The site on this ATPase from Actinomycetes poses a mixed chemical problem: aliphatic side chains on strands and a helix lie beside loops with exposed backbone groups and an arginine. A nanobody (VHH) docking here has to accommodate both kinds of surface. All structures and binding outcomes below are computational estimates, and none has been measured.

Target sequence: MGTVAAIGTRTGVCGLALAGVDVLVAEDPDAVRRAWRTLPATVALVLLTPEAAEALGDAVTAPATDRPLTVVLPS

Starting nanobody: QWQLVESGGGLVQAGGSLRLSCTASGFDSSTYVMGWYRQTAGNEREWVAFILPDGRAKYADSVKGRFTISRDNAKNTVYLQMNSLKPEDTAVYYCAAFDLRSLRFSWGQGTPVTVSS

The predicted pose of the binder on its target:
Amino acid sequence: MGTVAAIGTRTGVCGLALAGVDVLVAEDPDAVRRAWRTLPATVALVLLTPEAAEALGDAVTAPATDRPLTVVLPS
Amino acid sequence: QWQLVESGGGLVQAGGSLRLSCTASGFDSSTYVMGWYRQTAGNEREWVAFILPDGRAKYADSVKGRFTISRDNAKNTVYLQMNSLKPEDTAVYYCAAFDLRSLRFSWGQGTPVTVSS
């Protein structure tokens, strides 16, 4: 799809590829931050595992008009 | 079972307006990310807009300022208000639902919109 991406642990996100979500596997905070920085500009919605949301922090995930919307996946 | 049903498409002159509706049947859409996509012949579906359960919305650059997505949870319905329509907006418009719990996308059957110059 290219419009929806997911960042998180393999177990948390691997199934989303079947739904057409662009999956970026990231197992530690540095990997999460790198994945976030590499998101294509076409991405409008990012699904985050709880661990990925913690790594990015509220300042990165807070609503802003110039960044994609984020949603934390339930655990 | 459950389904998404679009309505409101049709033929309209450039500069005109249409309001598309998408009603969820068989499930409560209030906890879903709801959205609209569109497709012209021979092309992939293009994202138009989506709205989160908490009401935050985001739009494709090509429709910002002209289109507004909204939801009425009491009616289990999502709307796309399309103003200042252009011939380039001609497409089949699809409602989409993404279930954050099951991680599944679901699609409606589509409603055609034609904008004549």

Numbering is sequential along each chain and follows no antibody scheme. Every replacement is in the nanobody, and each mutant is built from and compared with the baseline, the best design so far.

## Positions 56 and 58

R56→I with K58→F, both in CDR2, gives a large predicted loss. In the baseline, R56 hydrogen-bonds to the backbone of target T70, while K58 rests against target A44, P68 and L69. Isoleucine's side chain cannot make that bond, but the mutant has no reliable pose and neither replacement can be singled out.

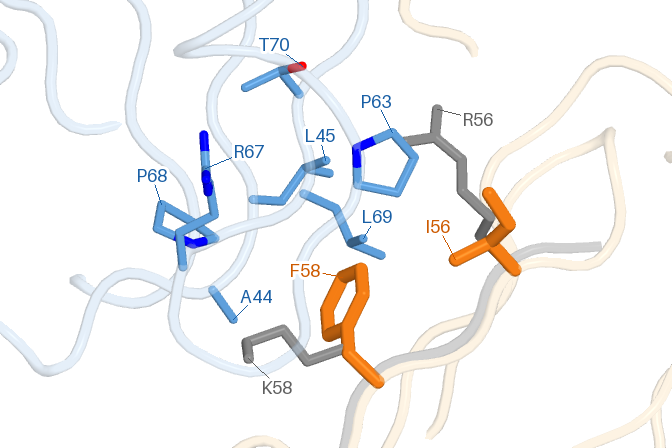
R56→I and K58→F laid onto the baseline pose near target A44, P68, L69 and T70, with old side chains gray, new ones orange and target residues blue. In every panel, a dashed line is a polar contact in that particular model; the discussion ignores those that don't recur across predictions.

## Leucine at 98

F98→L in CDR3 is predicted to be advantageous and becomes the baseline. Both side chains contact target L47, so the contacts leave the gain unexplained. Leucine may fit this aliphatic surface more comfortably than a rigid ring.

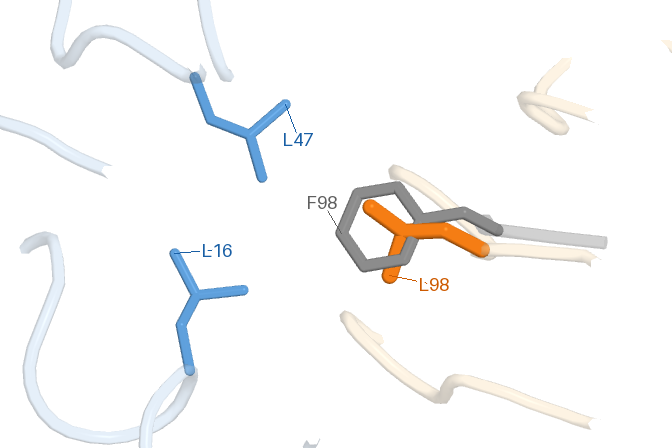
F98→L beside target L16 and L47.

## Alanine at 52

Predicted affinity is higher with L52→A in CDR2, which is carried forward. Alanine gives up most of leucine's contact with target L69 and V71, but binder R56 now reaches L69 and binder V33 reaches V71. Binder Y37 also gains a hydrogen bond to target T3, while K58 leaves target A44. Less bulk may let the surrounding residues settle closer.

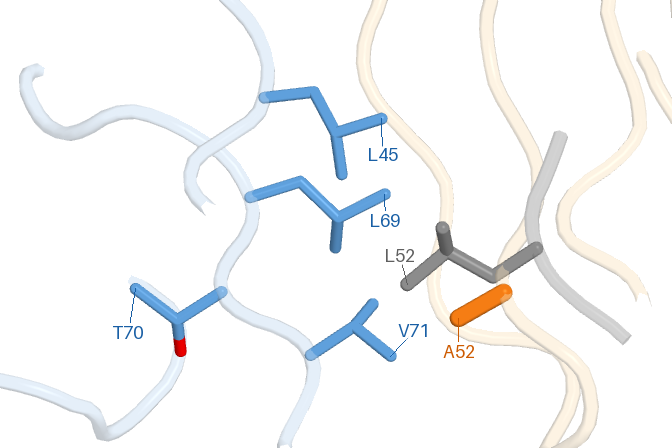
L52→A beside target L45, L69, T70 and V71.

## Tryptophan at 52

The A52→W mutant is expected to be a much weaker binder. Alanine only grazes target L69 and V71, and with tryptophan the nanobody cannot be placed confidently. The indole probably crowds a spot where even leucine is less favorable than alanine.

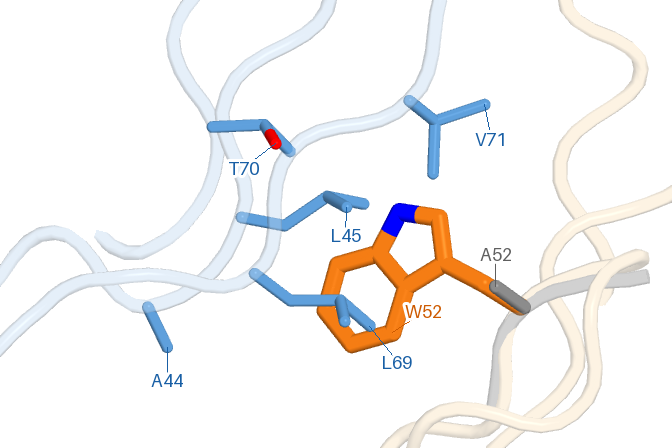
A52→W laid onto the baseline pose near target L45, L69 and V71.

## Positions 98 and 100

Together, L98→H and L100→E are predicted to destabilize the complex severely. The baseline's two CDR3 leucines cover target L47, V71, L73 and P74, whereas the mutant has no dependable pose. Burying polar or charged groups there is probably costly, though each replacement's share is unknown.

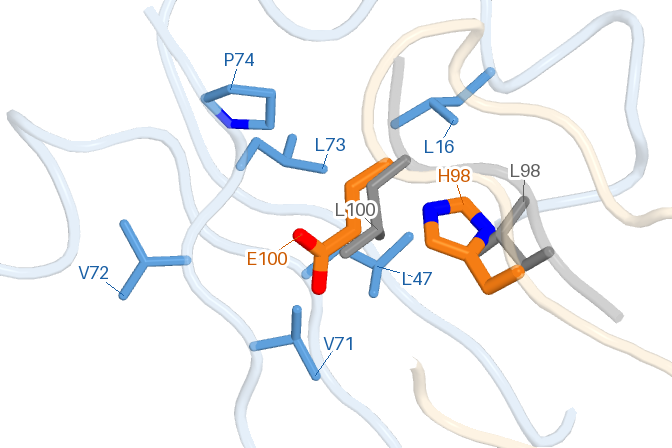
L98→H and L100→E near target L47, V71, L73 and P74.

## Glutamine at 100

L100→Q lowers predicted affinity. Glutamine keeps contact with target L73 and P74 but loses V71, suggesting that an amide suits this nonpolar patch poorly. Binder Y37 also loses target M1 and T3, and the bond from R56 to target T70 disappears.

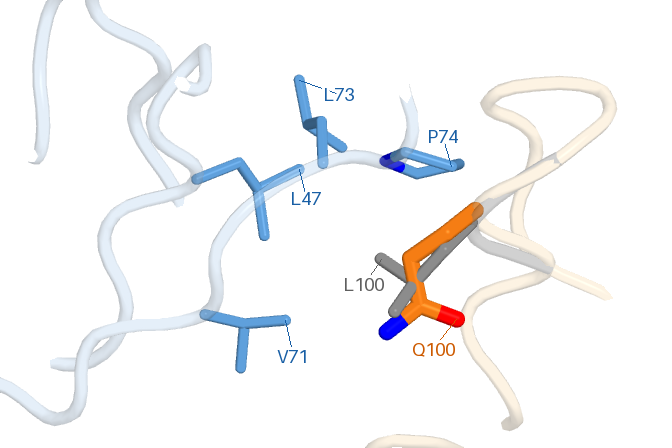
L100→Q beside target V71, L73 and P74.

## Positions 33 and 58

Combining V33→L in CDR1 with K58→Y is predicted to be highly damaging. In the current baseline, V33 touches target L45 and V71, and K58 hydrogen-bonds to the backbone of target T65 and R67. No trustworthy pose emerges for the mutant, and the effect of V33→L itself remains unknown.

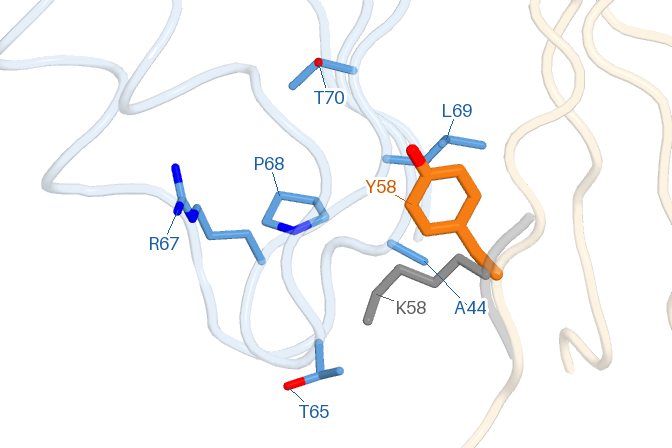
K58→Y from the double mutant, laid onto the baseline pose near target T65, R67 and P68.

## Glutamate at 50

A large predicted loss follows F50→E in CDR2. The phenyl ring lies against target V4, A44 and L45, and the mutant yields no convincing complex. Glutamate likely both removes that packing and puts a charge among nonpolar groups.

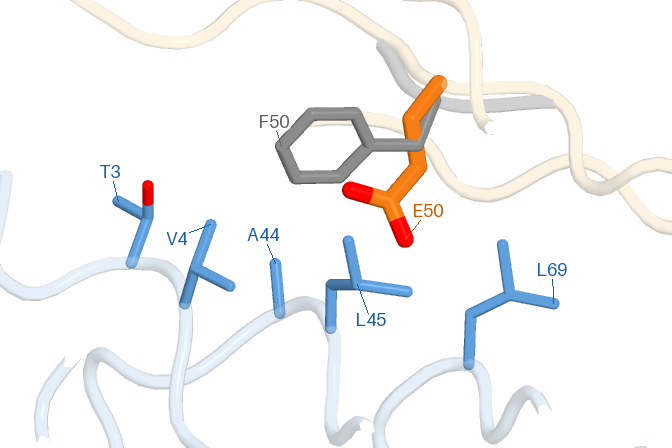
F50→E laid onto the baseline pose near target V4, A44 and L45.

## Glycine at 100

With L100→G, the nanobody is expected to be a weaker binder. Of leucine's contacts with target V71, L73 and P74, only a faint touch on P74 remains. Binder L103 and F105 pick up target L73 and V4, respectively, but V33 loses target V71 and Y37 loses target M1 and T3. The new packing apparently cannot make up for the missing side chain.

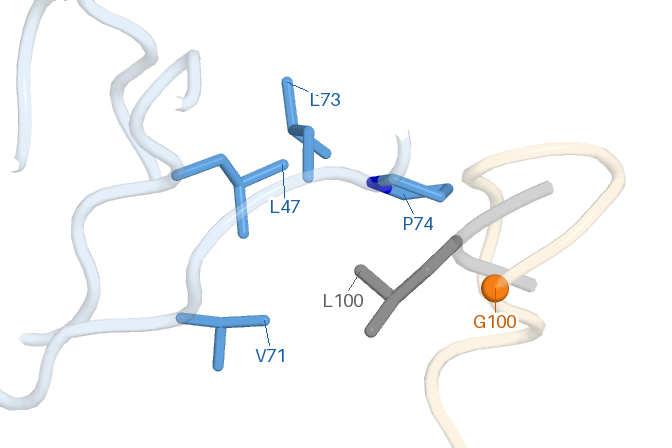
L100→G beside target V71, L73 and P74.

## Valine at 100

L100→V is predicted to destabilize the complex. Valine retains target L73 but loses V71 and P74. Nonpolar character alone seems insufficient, and leucine's extra reach probably matters.

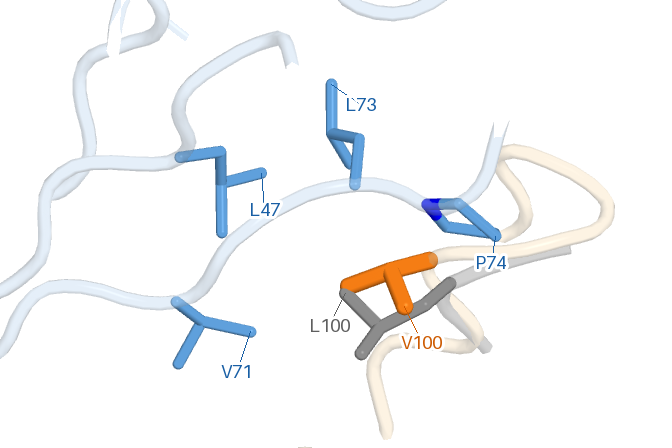
L100→V beside target V71, L73 and P74.

## Aspartate at 58

Predicted affinity is lower with K58→D. Lysine's hydrogen bonds to the backbone of target T65 and R67 vanish, and aspartate only skims target A44, R67, P68 and L69. A carboxylate may be unwelcome near the loop's backbone carbonyls.

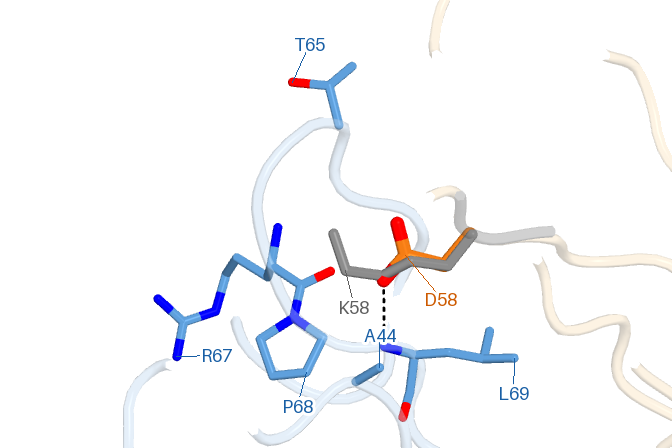
K58→D beside target T65, R67 and P68.

## Tyrosine at 58

K58→Y alone brings a large predicted loss. Tyrosine lies against target A44, R67 and P68 without lysine's backbone bonds, and binder Y37 loses target M1. The ring may fit this loop badly, and it could suffice to explain the earlier result with V33→L.

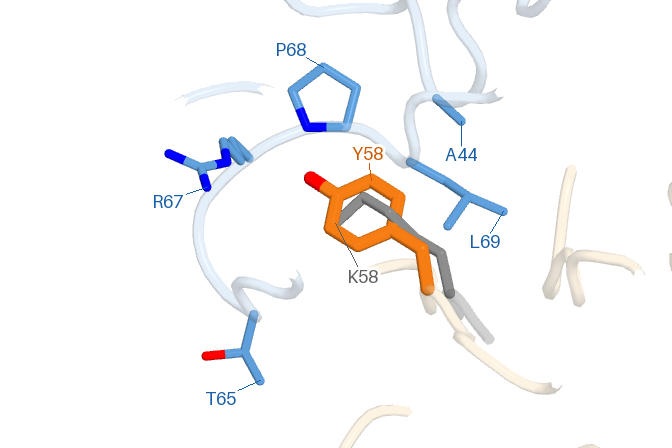
K58→Y beside target A44, R67 and P68.

## Alanine at 58

K58→A is predicted to be tolerated, and with no clear gain the baseline stays. Alanine lacks the backbone bonds and merely brushes target A44, D66 and L69; binder F105 gains target V4 while Y37 loses target M1. Lysine's bonds thus appear dispensable, so the aspartate and tyrosine penalties more likely reflect negative charge and bulk.

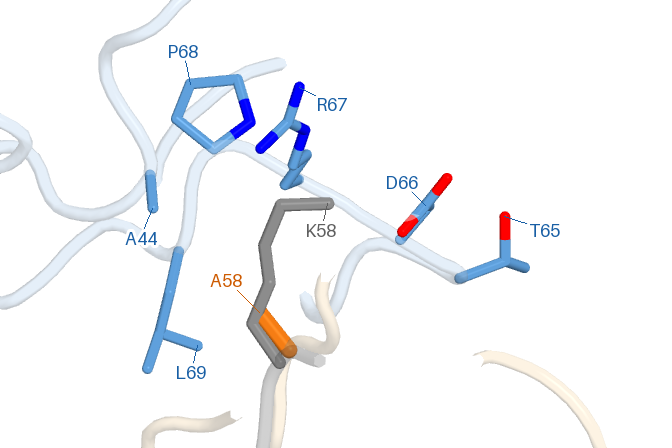
K58→A near target A44, D66, R67 and L69.

## Positions 57 and 103

A57→V in CDR2 with L103→Y in CDR3 leaves predicted affinity about unchanged, and neither is kept. Either residue at 57 hardly meets target L69. Y103 preserves leucine's contact with target L16, adds G15 and hydrogen-bonds to the G12 backbone, yet the pair shows no net benefit.

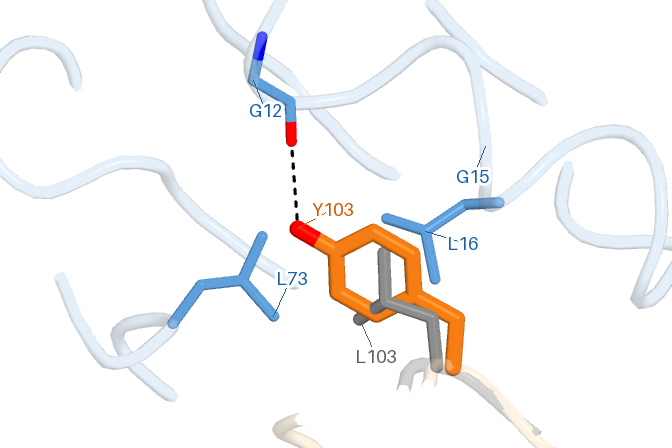
L103→Y beside target G12, G15 and L16.

## Tyrosine at 50

F50→Y is predicted to be roughly neutral, so phenylalanine stays. The ring still covers target V4, A44 and L45 and adds a hydrogen bond to target T3, while binder K58 loses target P68. The new bond may only repay the cost of taking the hydroxyl out of water.

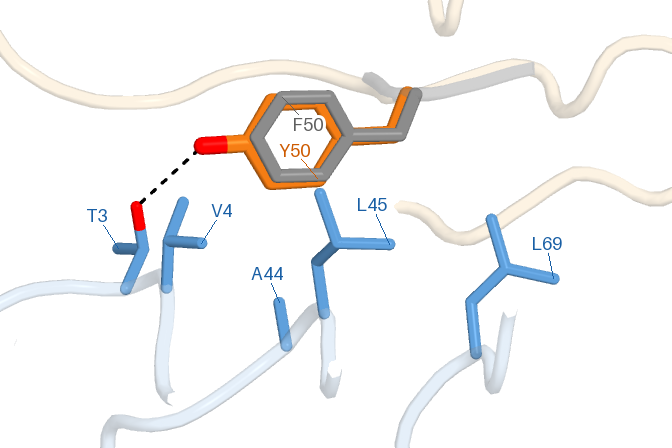
F50→Y beside target T3, V4, A44 and L45.

## Positions 58 and 100

Predicted affinity falls sharply when K58→D is paired with L100→M. D58 trades the backbone bonds for a salt bridge to target R67, and M100 adds target L47 to leucine's contacts, while binder Y37 loses target M1 and T3. These contacts do not readily explain so large a drop. K58→D is unfavorable alone, but methionine's own effect is not isolated.

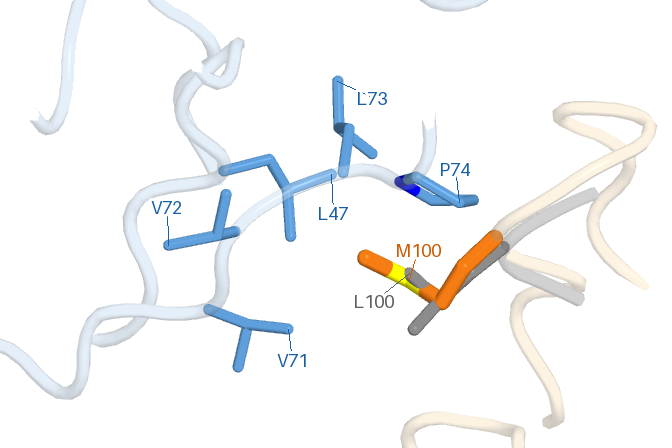
L100→M beside target L47, V71, L73 and P74.

## Positions 50 and 98

F50→Y with L98→D is expected to give a far weaker binder. The mutant cannot be positioned reliably. Since F50→Y alone is tolerated, suspicion falls on aspartate, which puts a charge where leucine meets target L47.

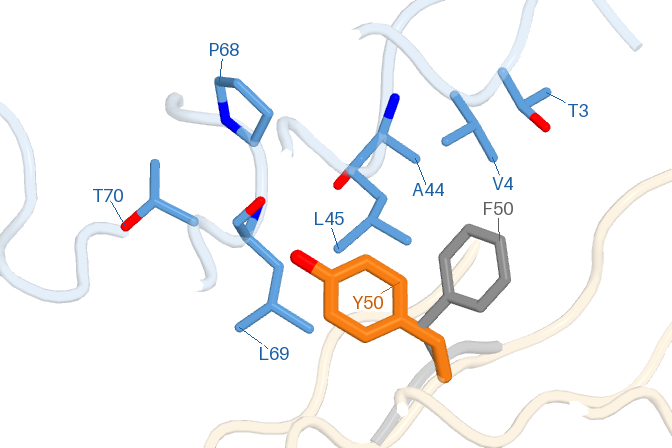
F50→Y from the double mutant, laid onto the baseline pose near target T3, V4, A44 and L45.

## Positions 32 and 101

Y32→S in CDR1 with R101→Y in CDR3 is predicted to stabilize the complex, and both are kept. Y101 rests on target P74, which arginine scarcely reaches, while binder L100 gives up that contact. Position 32 has no consistent target contact before or after. An aromatic ring against proline is a plausible source of the gain, but neither replacement is tested alone.

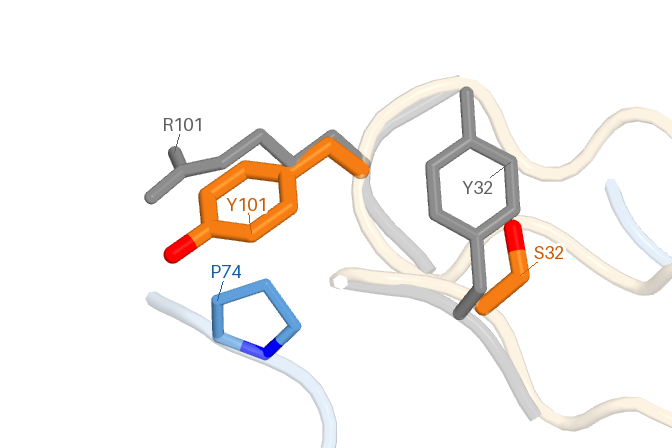
Y32→S and R101→Y, shown with target P74.

## What the predictions favor

The best design carries Y32→S, L52→A, F98→L and R101→Y. Its modelled interface is confident, and it is expected to be a much stronger binder than the start.

Final nanobody: QWQLVESGGGLVQAGGSLRLSCTASGFDSSTSVMGWYRQTAGNEREWVAFIAPDGRAKYADSVKGRFTISRDNAKNTVYLQMNSLKPEDTAVYYCAALDLYSLRFSWGQGTPVTVSS

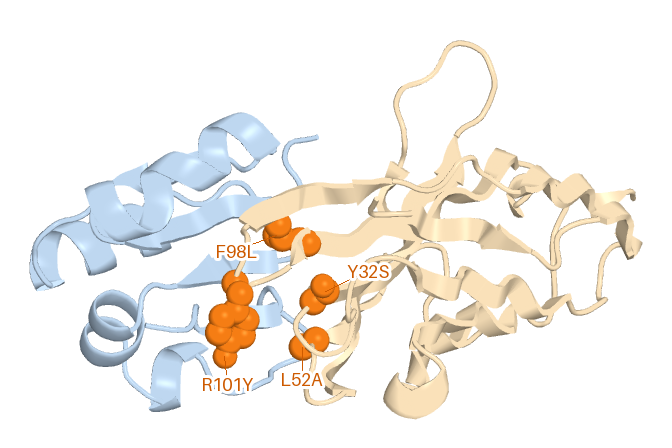
The final complex, with the target pale blue, the binder pale orange and side chains that differ from the start as orange spheres.

The predictions favor a closely fitted nonpolar core: phenylalanine or tyrosine at binder position 50 over target V4, A44 and L45, a small residue at 52, leucine at 98 against target L47, and leucine at 100 reaching target V71. Tyrosine at 101, on target P74, is favored in combination with serine at 32. Binder V33, W47 and L103 extend the packing, while Y37 and R56 hydrogen-bond to target T3 and the T70 backbone, though their individual contributions are untested.

Position 58 accepts lysine or alanine. The predictions disfavor aspartate or tyrosine there, bulk at 52, a shorter or polar side chain at 100, and acidic groups in the nonpolar core. An added hydrogen bond or salt bridge does not by itself ensure higher predicted affinity.